User: A phenylalanine on a helix of this DUF424 domain-containing protein faces my antibody Fv. What surrounds it?

Target: MEEMRDTMYLKVHRIRGEVMVAVCDSELLGKTFDEGALSLTVEEAFFGEEVATVREVAEALAGASIANMVGEKAVACGIETKCIDGRNILKIDGVPTAQMVRM

Starting antibody: VH: QVQLQESGAGLVKPSETLSLTCGVAGGSILLGYSSWIRQPPGKGLEWIGEIGYFGLITYNPSLKSRVTISVDTSKSQFSLKLSSVTAADTAVYYCARTDEHHLSRRYLEYWGQGTLVTVSS VL: DIQMTQSPSILSASVGDRVTITCRASQSISNNLAWYQQKPGKAPTLVIYDASTLQSGVPSRFSGTESGTEFTLTISSLQPDDFATYYCQQYYSYPPTFGQGTKLEIK

Predicted starting complex, target first:
Amino acid sequence: MEEMRDTMYLKVHRIRGEVMVAVCDSELLGKTFDEGALSLTVEEAFFGEEVATVREVAEALAGASIANMVGEKAVACGIETKCIDGRNILKIDGVPTAQMVRM
Amino acid sequence: QVQLQESGAGLVKPSETLSLTCGVAGGSILLGYSSWIRQPPGKGLEWIGEIGYFGLITYNPSLKSRVTISVDTSKSQFSLKLSSVTAADTAVYYCARTDEHHLSRRYLEYWGQGTLVTVSS
Amino acid sequence: DIQMTQSPSILSASVGDRVTITCRASQSISNNLAWYQQKPGKAPTLVIYDASTLQSGVPSRFSGTESGTEFTLTISSLQPDDFATYYCQQYYSYPPTFGQGTKLEIK
Repeated sequence: MEEMRDTMYLKVHRIRGEVMVAVCDSELLGKTFDEGALSLTVEEAFFGEEVATVREVAEALAGASIANMVGEKAVACGIETKCIDGRNILKIDGVPTAQMVRM
Repeated sequence: QVQLQESGAGLVKPSETLSLTCGVAGGSILLGYSSWIRQPPGKGLEWIGEIGYFGLITYNPSLKSRVTISVDTSKSQFSLKLSSVTAADTAVYYCARTDEHHLSRRYLEYWGQGTLVTVSS
Repeated sequence: DIQMTQSPSILSASVGDRVTITCRASQSISNNLAWYQQKPGKAPTLVIYDASTLQSGVPSRFSGTESGTEFTLTISSLQPDDFATYYCQQYYSYPPTFGQGTKLEIK
């Protein structure tokens, strides 16, 4: 299934009343992407090594006050759940990334 | 309540790597933007780069070939490495943060006290 | 890069004076402008953000205004504690850039 554990990594951070969700495509963990003055390292500390299904990612994004999504699959989940607008996607070295912050 | 403290060696030999760490107390690195700024003695301020939510790093284009910013969330620290230093890199180095509850990067609200790094033989 | 040009570079003034420091951006930056105060041997401290909003704890004698790409910091009645170097900083686009500074000295 495309929802198997190697599709995406999901980490939920609960800090001082905020629910922060980090999601990345599984193949991106530990990699660094550079373009111009931008650099993104998909760090284990932020994104973790716990795999998640699309459903689990969608549920986490729905409960998030802050979210970061890195990779085609992670960003697609953000769009499908209406967590982000497709116009708010930044590409770094061809890798889509998006942030959501709820007021 | 946010407190920042720079640490690292104050003397670095030319061609070596300058390495600094900023400890963050009273806030979370994951909730905001953390920046490095430097000021050569008697001169103005230069923004080096920042690490934002979830590790998005933006560097000053003038320095990006030599600079690495990193984070250790377990220690509540973020770090600066500047390679191939010369006397021109002698400066007071500051870490700074935007308020952790601000959702966009606007200004530098909290500053560490600064640490002088001298590049000398 | 957006250049921030401060004037004057050095300003001599007496306690009680009204002083004005100017910062000009090389392009439009909306209201994305901050002012910092720095005393010798100390880190900068935030005075004003969003061009005109006073940071918490800053005395009301400080004010900021904008007109187009020109930004002004005004101290209405200068106090001994206000002698310092002042920097403007834009945060409209990367990289954030600072003005070269204005040193406010006792006459």

Reply: That is target Phe46, and the site also takes in several strands and a loop spanning Gly36 to Thr41. Numbering is sequential along each chain. Nothing here is measured in a lab: structures and outcomes alike are computed predictions.

User: Take heavy-chain Tyr53 to Ala in CDR-H2 and His101 to Glu in CDR-H3. The tyrosine rests against target Ile66, and the histidine grazes target Arg16 and Glu18. Mutant and starting design bind about equally: true or false?

Reply: False; predicted binding improves, and both edits carry forward. Ala53 meets target Phe46, while Glu101 has no lasting contact. Removing the ring may let CDR-H2 settle differently, though either edit could be responsible.

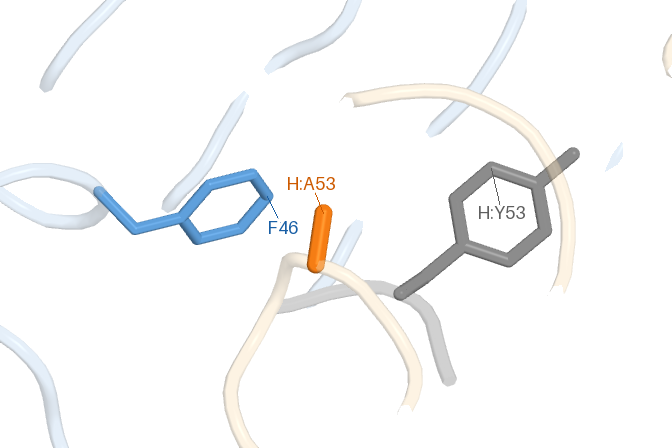
Heavy-chain Tyr53 to Ala beside target Phe46, with the old side chain gray, the new one orange and the target blue. Each close-up shows one of several predicted models, with close polar atoms joined by dashes; the text counts only contacts that most of the models share.

User: In CDR-H1, heavy-chain Gly26 has no steady contact, and Ser28 brushes target Ile15 and Arg16. True or false: Gly26 to Trp with Ser28 to Leu changes binding very little.

Reply: True, as modelled, so neither is kept. Trp26 finds no partner. Leu28 leans on target Arg16, but that arginine loses its salt bridge to heavy-chain Glu100, so gains and losses may cancel.

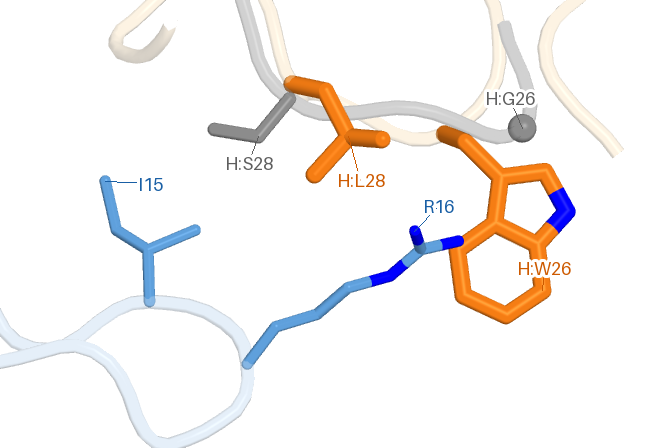
Heavy-chain Gly26 to Trp and Ser28 to Leu, with target Ile15 and Arg16.

User: Heavy-chain Gly55 makes a backbone hydrogen bond with target Thr41. Does heavy-chain Gly55 to Ser, with Gly26 to Gln, make a weaker binder?

Reply: Yes, it is predicted weaker. Gln26 only grazes target Arg16, and Ser55 skims the target loop without that bond. The pairing may need a backbone shape that glycine adopts most easily.

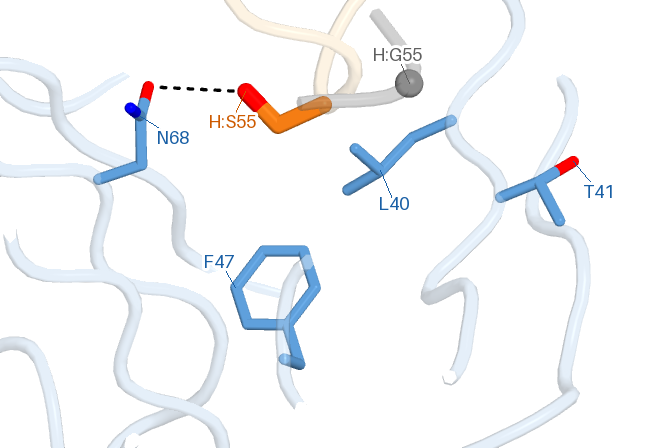
Heavy-chain Gly55 to Ser, with target Leu40 and Thr41.

User: Assume those same heavy-chain glycines change differently: Gly26 to Gln and Gly55 to Tyr. Is binding predicted to drop?

Reply: Yes, sharply, and no reliable bound arrangement emerges. Only position 55 differs from the previous mutant, suggesting that a ring fits there even less well than serine.

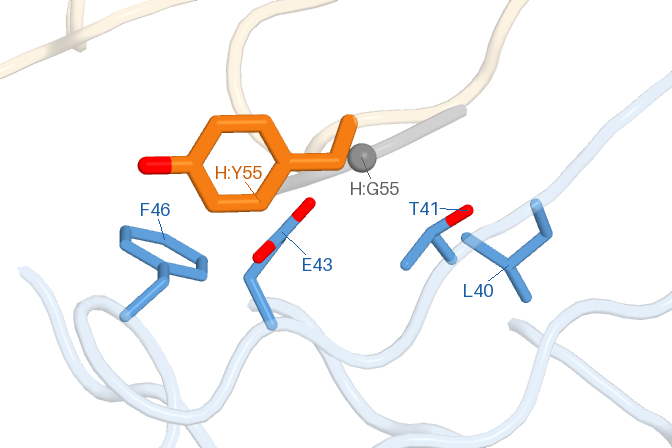
Heavy-chain Gly55 to Tyr, with target Thr41, Glu43 and Phe46.

User: Heavy-chain Leu103 sits against target Val101. Claim: the Leu103 to Phe mutant and the best design so far bind about equally.

Reply: False; computed binding is worse. The ring reaches target Ile66 as well as Val101, but heavy-chain Phe54 loses target Phe46. The added bulk may shift the antibody.

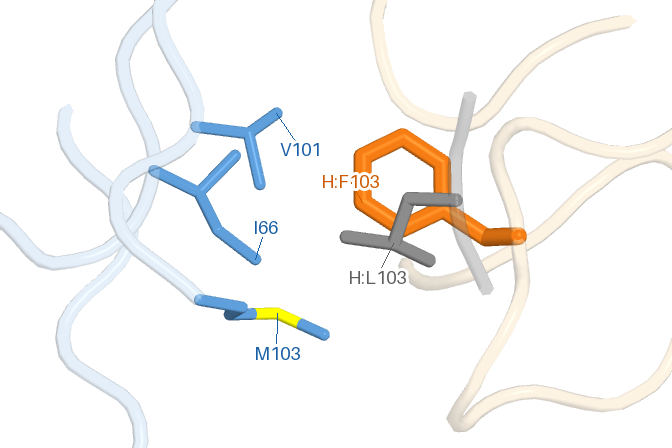
Heavy-chain Leu103 to Phe, with target Ile66, Val101 and Met103.

User: Heavy-chain Leu30 nestles among target His13, Ile15, Met20 and Phe46. True or false: heavy-chain Leu30 to Tyr, plus Gly55 to Met at the bond to target Thr41, changes little.

Reply: False; predicted binding deteriorates. Tyr30 keeps those neighbours and hydrogen-bonds to target His13, while Met55 touches target Phe46 but loses the backbone bond. That loss is a plausible cause, though the edits are not separated.

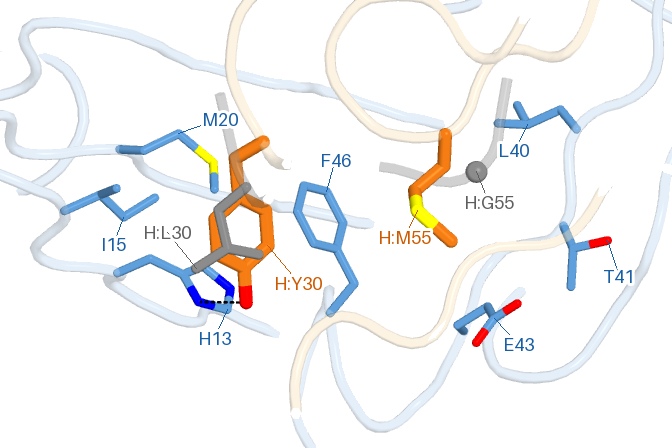
Heavy-chain Leu30 to Tyr and Gly55 to Met, with target His13, Thr41 and Phe46.

User: Heavy-chain Ile57 lies against target Ser39, their backbones hydrogen-bonded. Would Ile57 to Leu weaken binding?

Reply: Yes, it is predicted far weaker, and the antibody cannot be placed with confidence. Isoleucine branches next to the backbone and favors an extended strand, which may support this pairing.

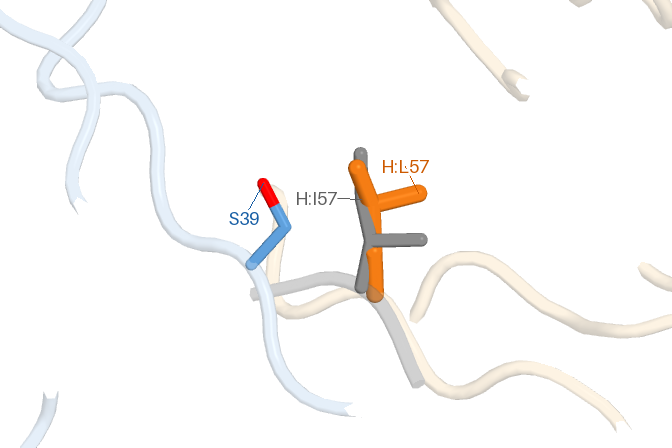
Heavy-chain Ile57 to Leu, with target Ser39.

User: Heavy-chain Leu31 now just brushes target Ile66. With Leu31 to Phe, is binding expected to drop?

Reply: Yes, a drop is predicted. The ring presses against target Glu18 and Ile66, so the contacts alone do not explain the loss.

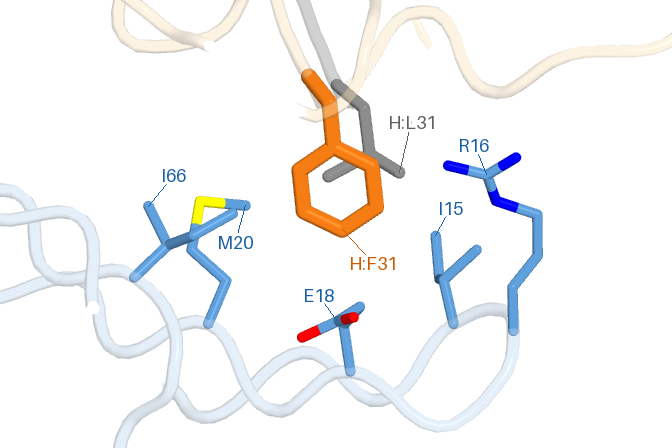
Heavy-chain Leu31 to Phe, with target Glu18 and Ile66.

User: Heavy-chain Ala53 touches target Phe46, while Gly26 has no steady partner. Claim: Ala53 to Tyr with Gly26 to Glu binds about as well as the best design so far.

Reply: False; modelled binding is far worse, with no dependable complex. The restored tyrosine may crowd the interface, although the glutamate could contribute.

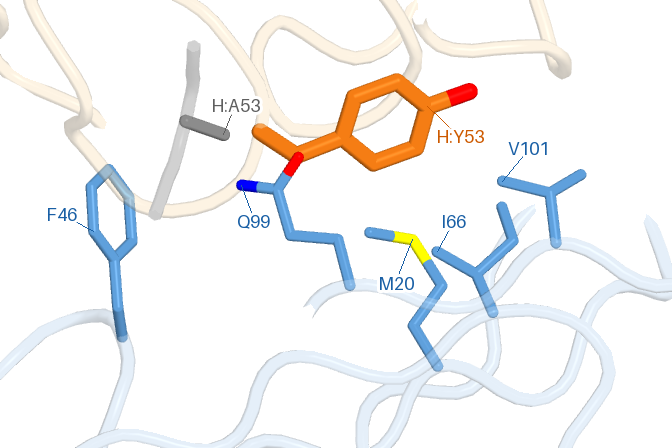
Heavy-chain Ala53 to Tyr, with target Met20, Phe46 and Ile66.

User: Neither heavy-chain Ser104 nor Arg105 touches the target consistently. True or false: Ser104 to Asp with Arg105 to Lys makes little difference.

Reply: False; predicted binding improves greatly, and both edits are kept. Neither new residue holds a contact, but neighbouring heavy-chain Leu103 gains target Met103. One or both may act through the shape or charge of CDR-H3.

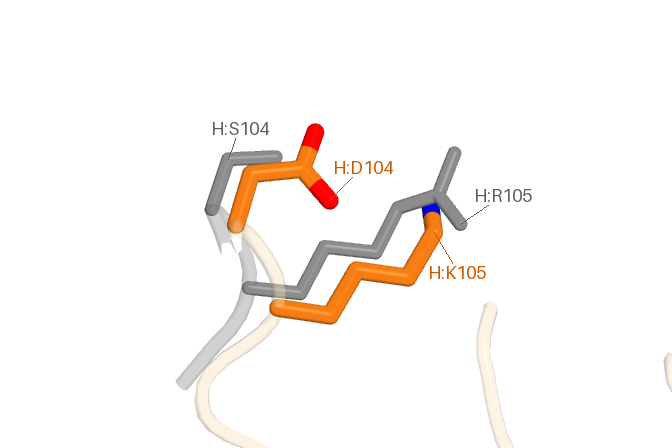
Heavy-chain Ser104 to Asp and Arg105 to Lys, with no target residue close enough to draw.

User: Back at the backbone pairing with target Ser39, does heavy-chain Ile57 to Asn give a weaker binder?

Reply: Yes, weaker in the prediction. The pairing survives, but heavy-chain Tyr33 loses its hydrogen bond to target Gln99, and heavy-chain Leu56 trades target Leu90 for Leu40. Like leucine, asparagine lacks the early branch that may steady this strand.

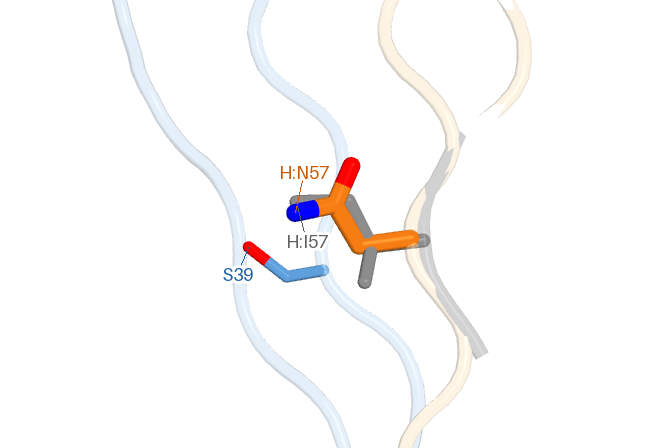
Heavy-chain Ile57 to Asn, with target Ser39.

User: Heavy-chain Gly55 and Tyr59 bond to the backbones of target Thr41 and Ala37, respectively. Given Gly55 to Leu and Tyr59 to Trp, does predicted binding fall?

Reply: Yes, steeply. Trp59 keeps its bond and covers target Ala37 through Ser39, but Leu55 loses its own and touches target Glu43. Losing glycine is again the likelier cause.

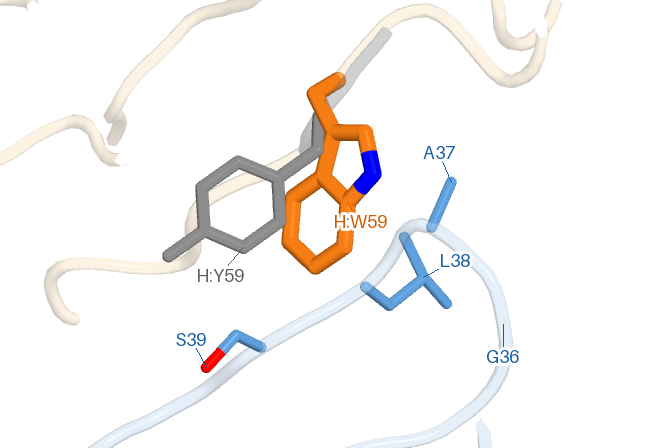
Heavy-chain Tyr59 to Trp, with target Ala37, Leu38 and Ser39.

User: Heavy-chain Leu103 now contacts target Ile66, Val101 and Met103. Claim: Leu103 to Pro leaves binding about equal.

Reply: False; it is predicted to bind better and becomes the best design so far. Proline retains target Val101 and Met103, and heavy-chain Asp104 now reaches that valine too. A compact residue that stiffens the loop may suit this spot better than leucine or phenylalanine.

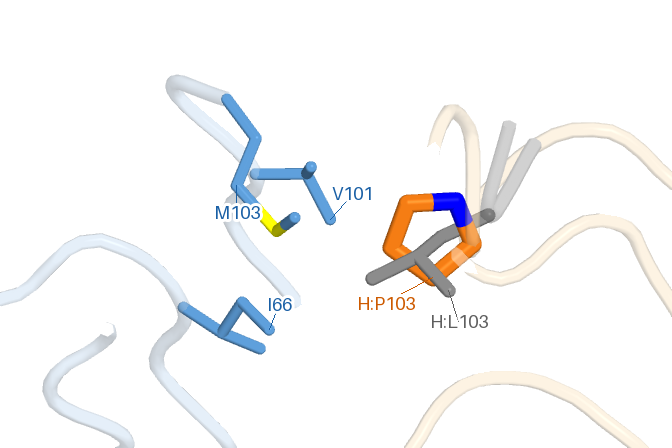
Heavy-chain Leu103 to Pro, with target Ile66, Val101 and Met103.

User: Heavy-chain Ala53 now only grazes target Phe46, and heavy-chain Asp99 has no stable contact. True or false: Ala53 to Gly with Asp99 to Ser changes little.

Reply: True; computed binding stays level, and neither is adopted. Gly53 still grazes the ring and Ser99 remains unengaged, so the old side chains probably add little.

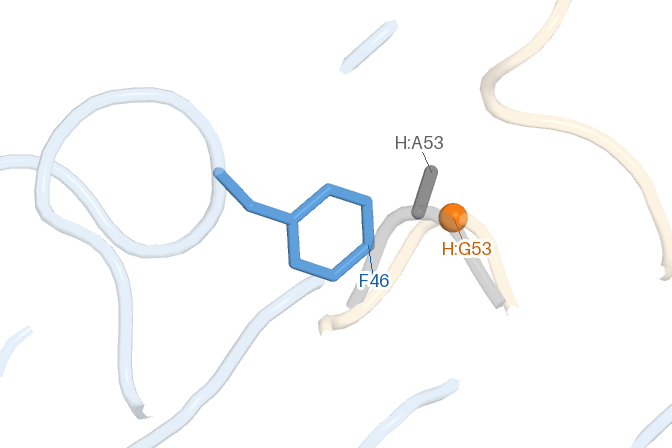
Heavy-chain Ala53 to Gly, with target Phe46.

User: Heavy-chain Leu30 now rests on target Ile15 and Phe46. Is the Leu30 to Glu mutant weaker?

Reply: Yes, it is expected to be weaker. Glutamate keeps target Ile15 but loses Phe46, probably because a charge suits this greasy patch poorly.

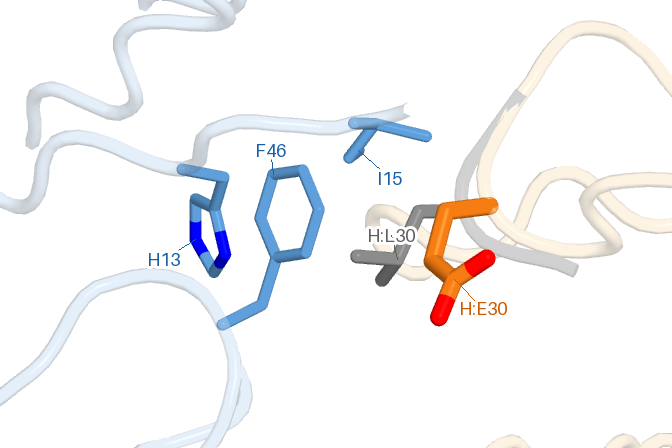
Heavy-chain Leu30 to Glu, with target His13, Ile15 and Phe46.

User: Which design is best overall?

Reply: The one carrying heavy-chain Tyr53 to Ala, His101 to Glu, Leu103 to Pro, Ser104 to Asp and Arg105 to Lys, with no light-chain edits. It is predicted to bind far better than the start, with a confidently modelled interface.

Its sequence: VH: QVQLQESGAGLVKPSETLSLTCGVAGGSILLGYSSWIRQPPGKGLEWIGEIGAFGLITYNPSLKSRVTISVDTSKSQFSLKLSSVTAADTAVYYCARTDEEHPDKRYLEYWGQGTLVTVSS VL: DIQMTQSPSILSASVGDRVTITCRASQSISNNLAWYQQKPGKAPTLVIYDASTLQSGVPSRFSGTESGTEFTLTISSLQPDDFATYYCQQYYSYPPTFGQGTKLEIK

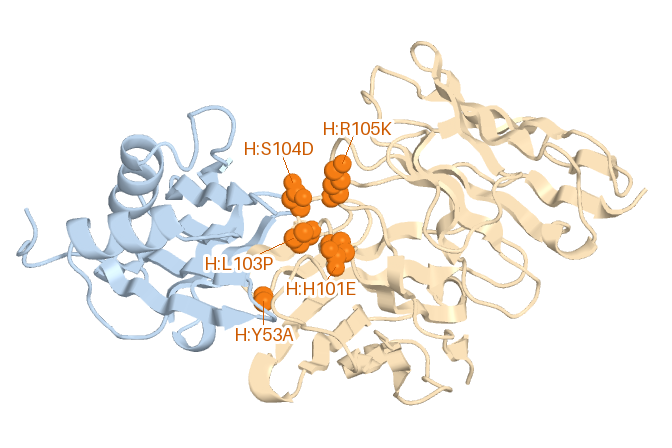
The whole final complex, target pale blue and antibody pale orange, with changed side chains as orange spheres.

User: What does this target want from a binder?

Reply: The predictions favor backbone pairing of heavy-chain Gly55, Ile57 and Tyr59 with target Thr41, Ser39 and Ala37. They also favor hydrophobic heavy-chain Leu30 and Phe54 against target Phe46, a small residue at heavy-chain 53, and heavy-chain Pro103, followed by Asp104 and Lys105, beside target Val101 and Met103. Heavy-chain Tyr33 and Glu100 add polar links to target Gln99 and Arg16.

On the heavy chain, they argue against replacing Ile57, putting glutamate at 30, or placing phenylalanine at 31 or 103. Gly55 is also best left alone: every mutant replacing it fares worse, although each carries a second edit.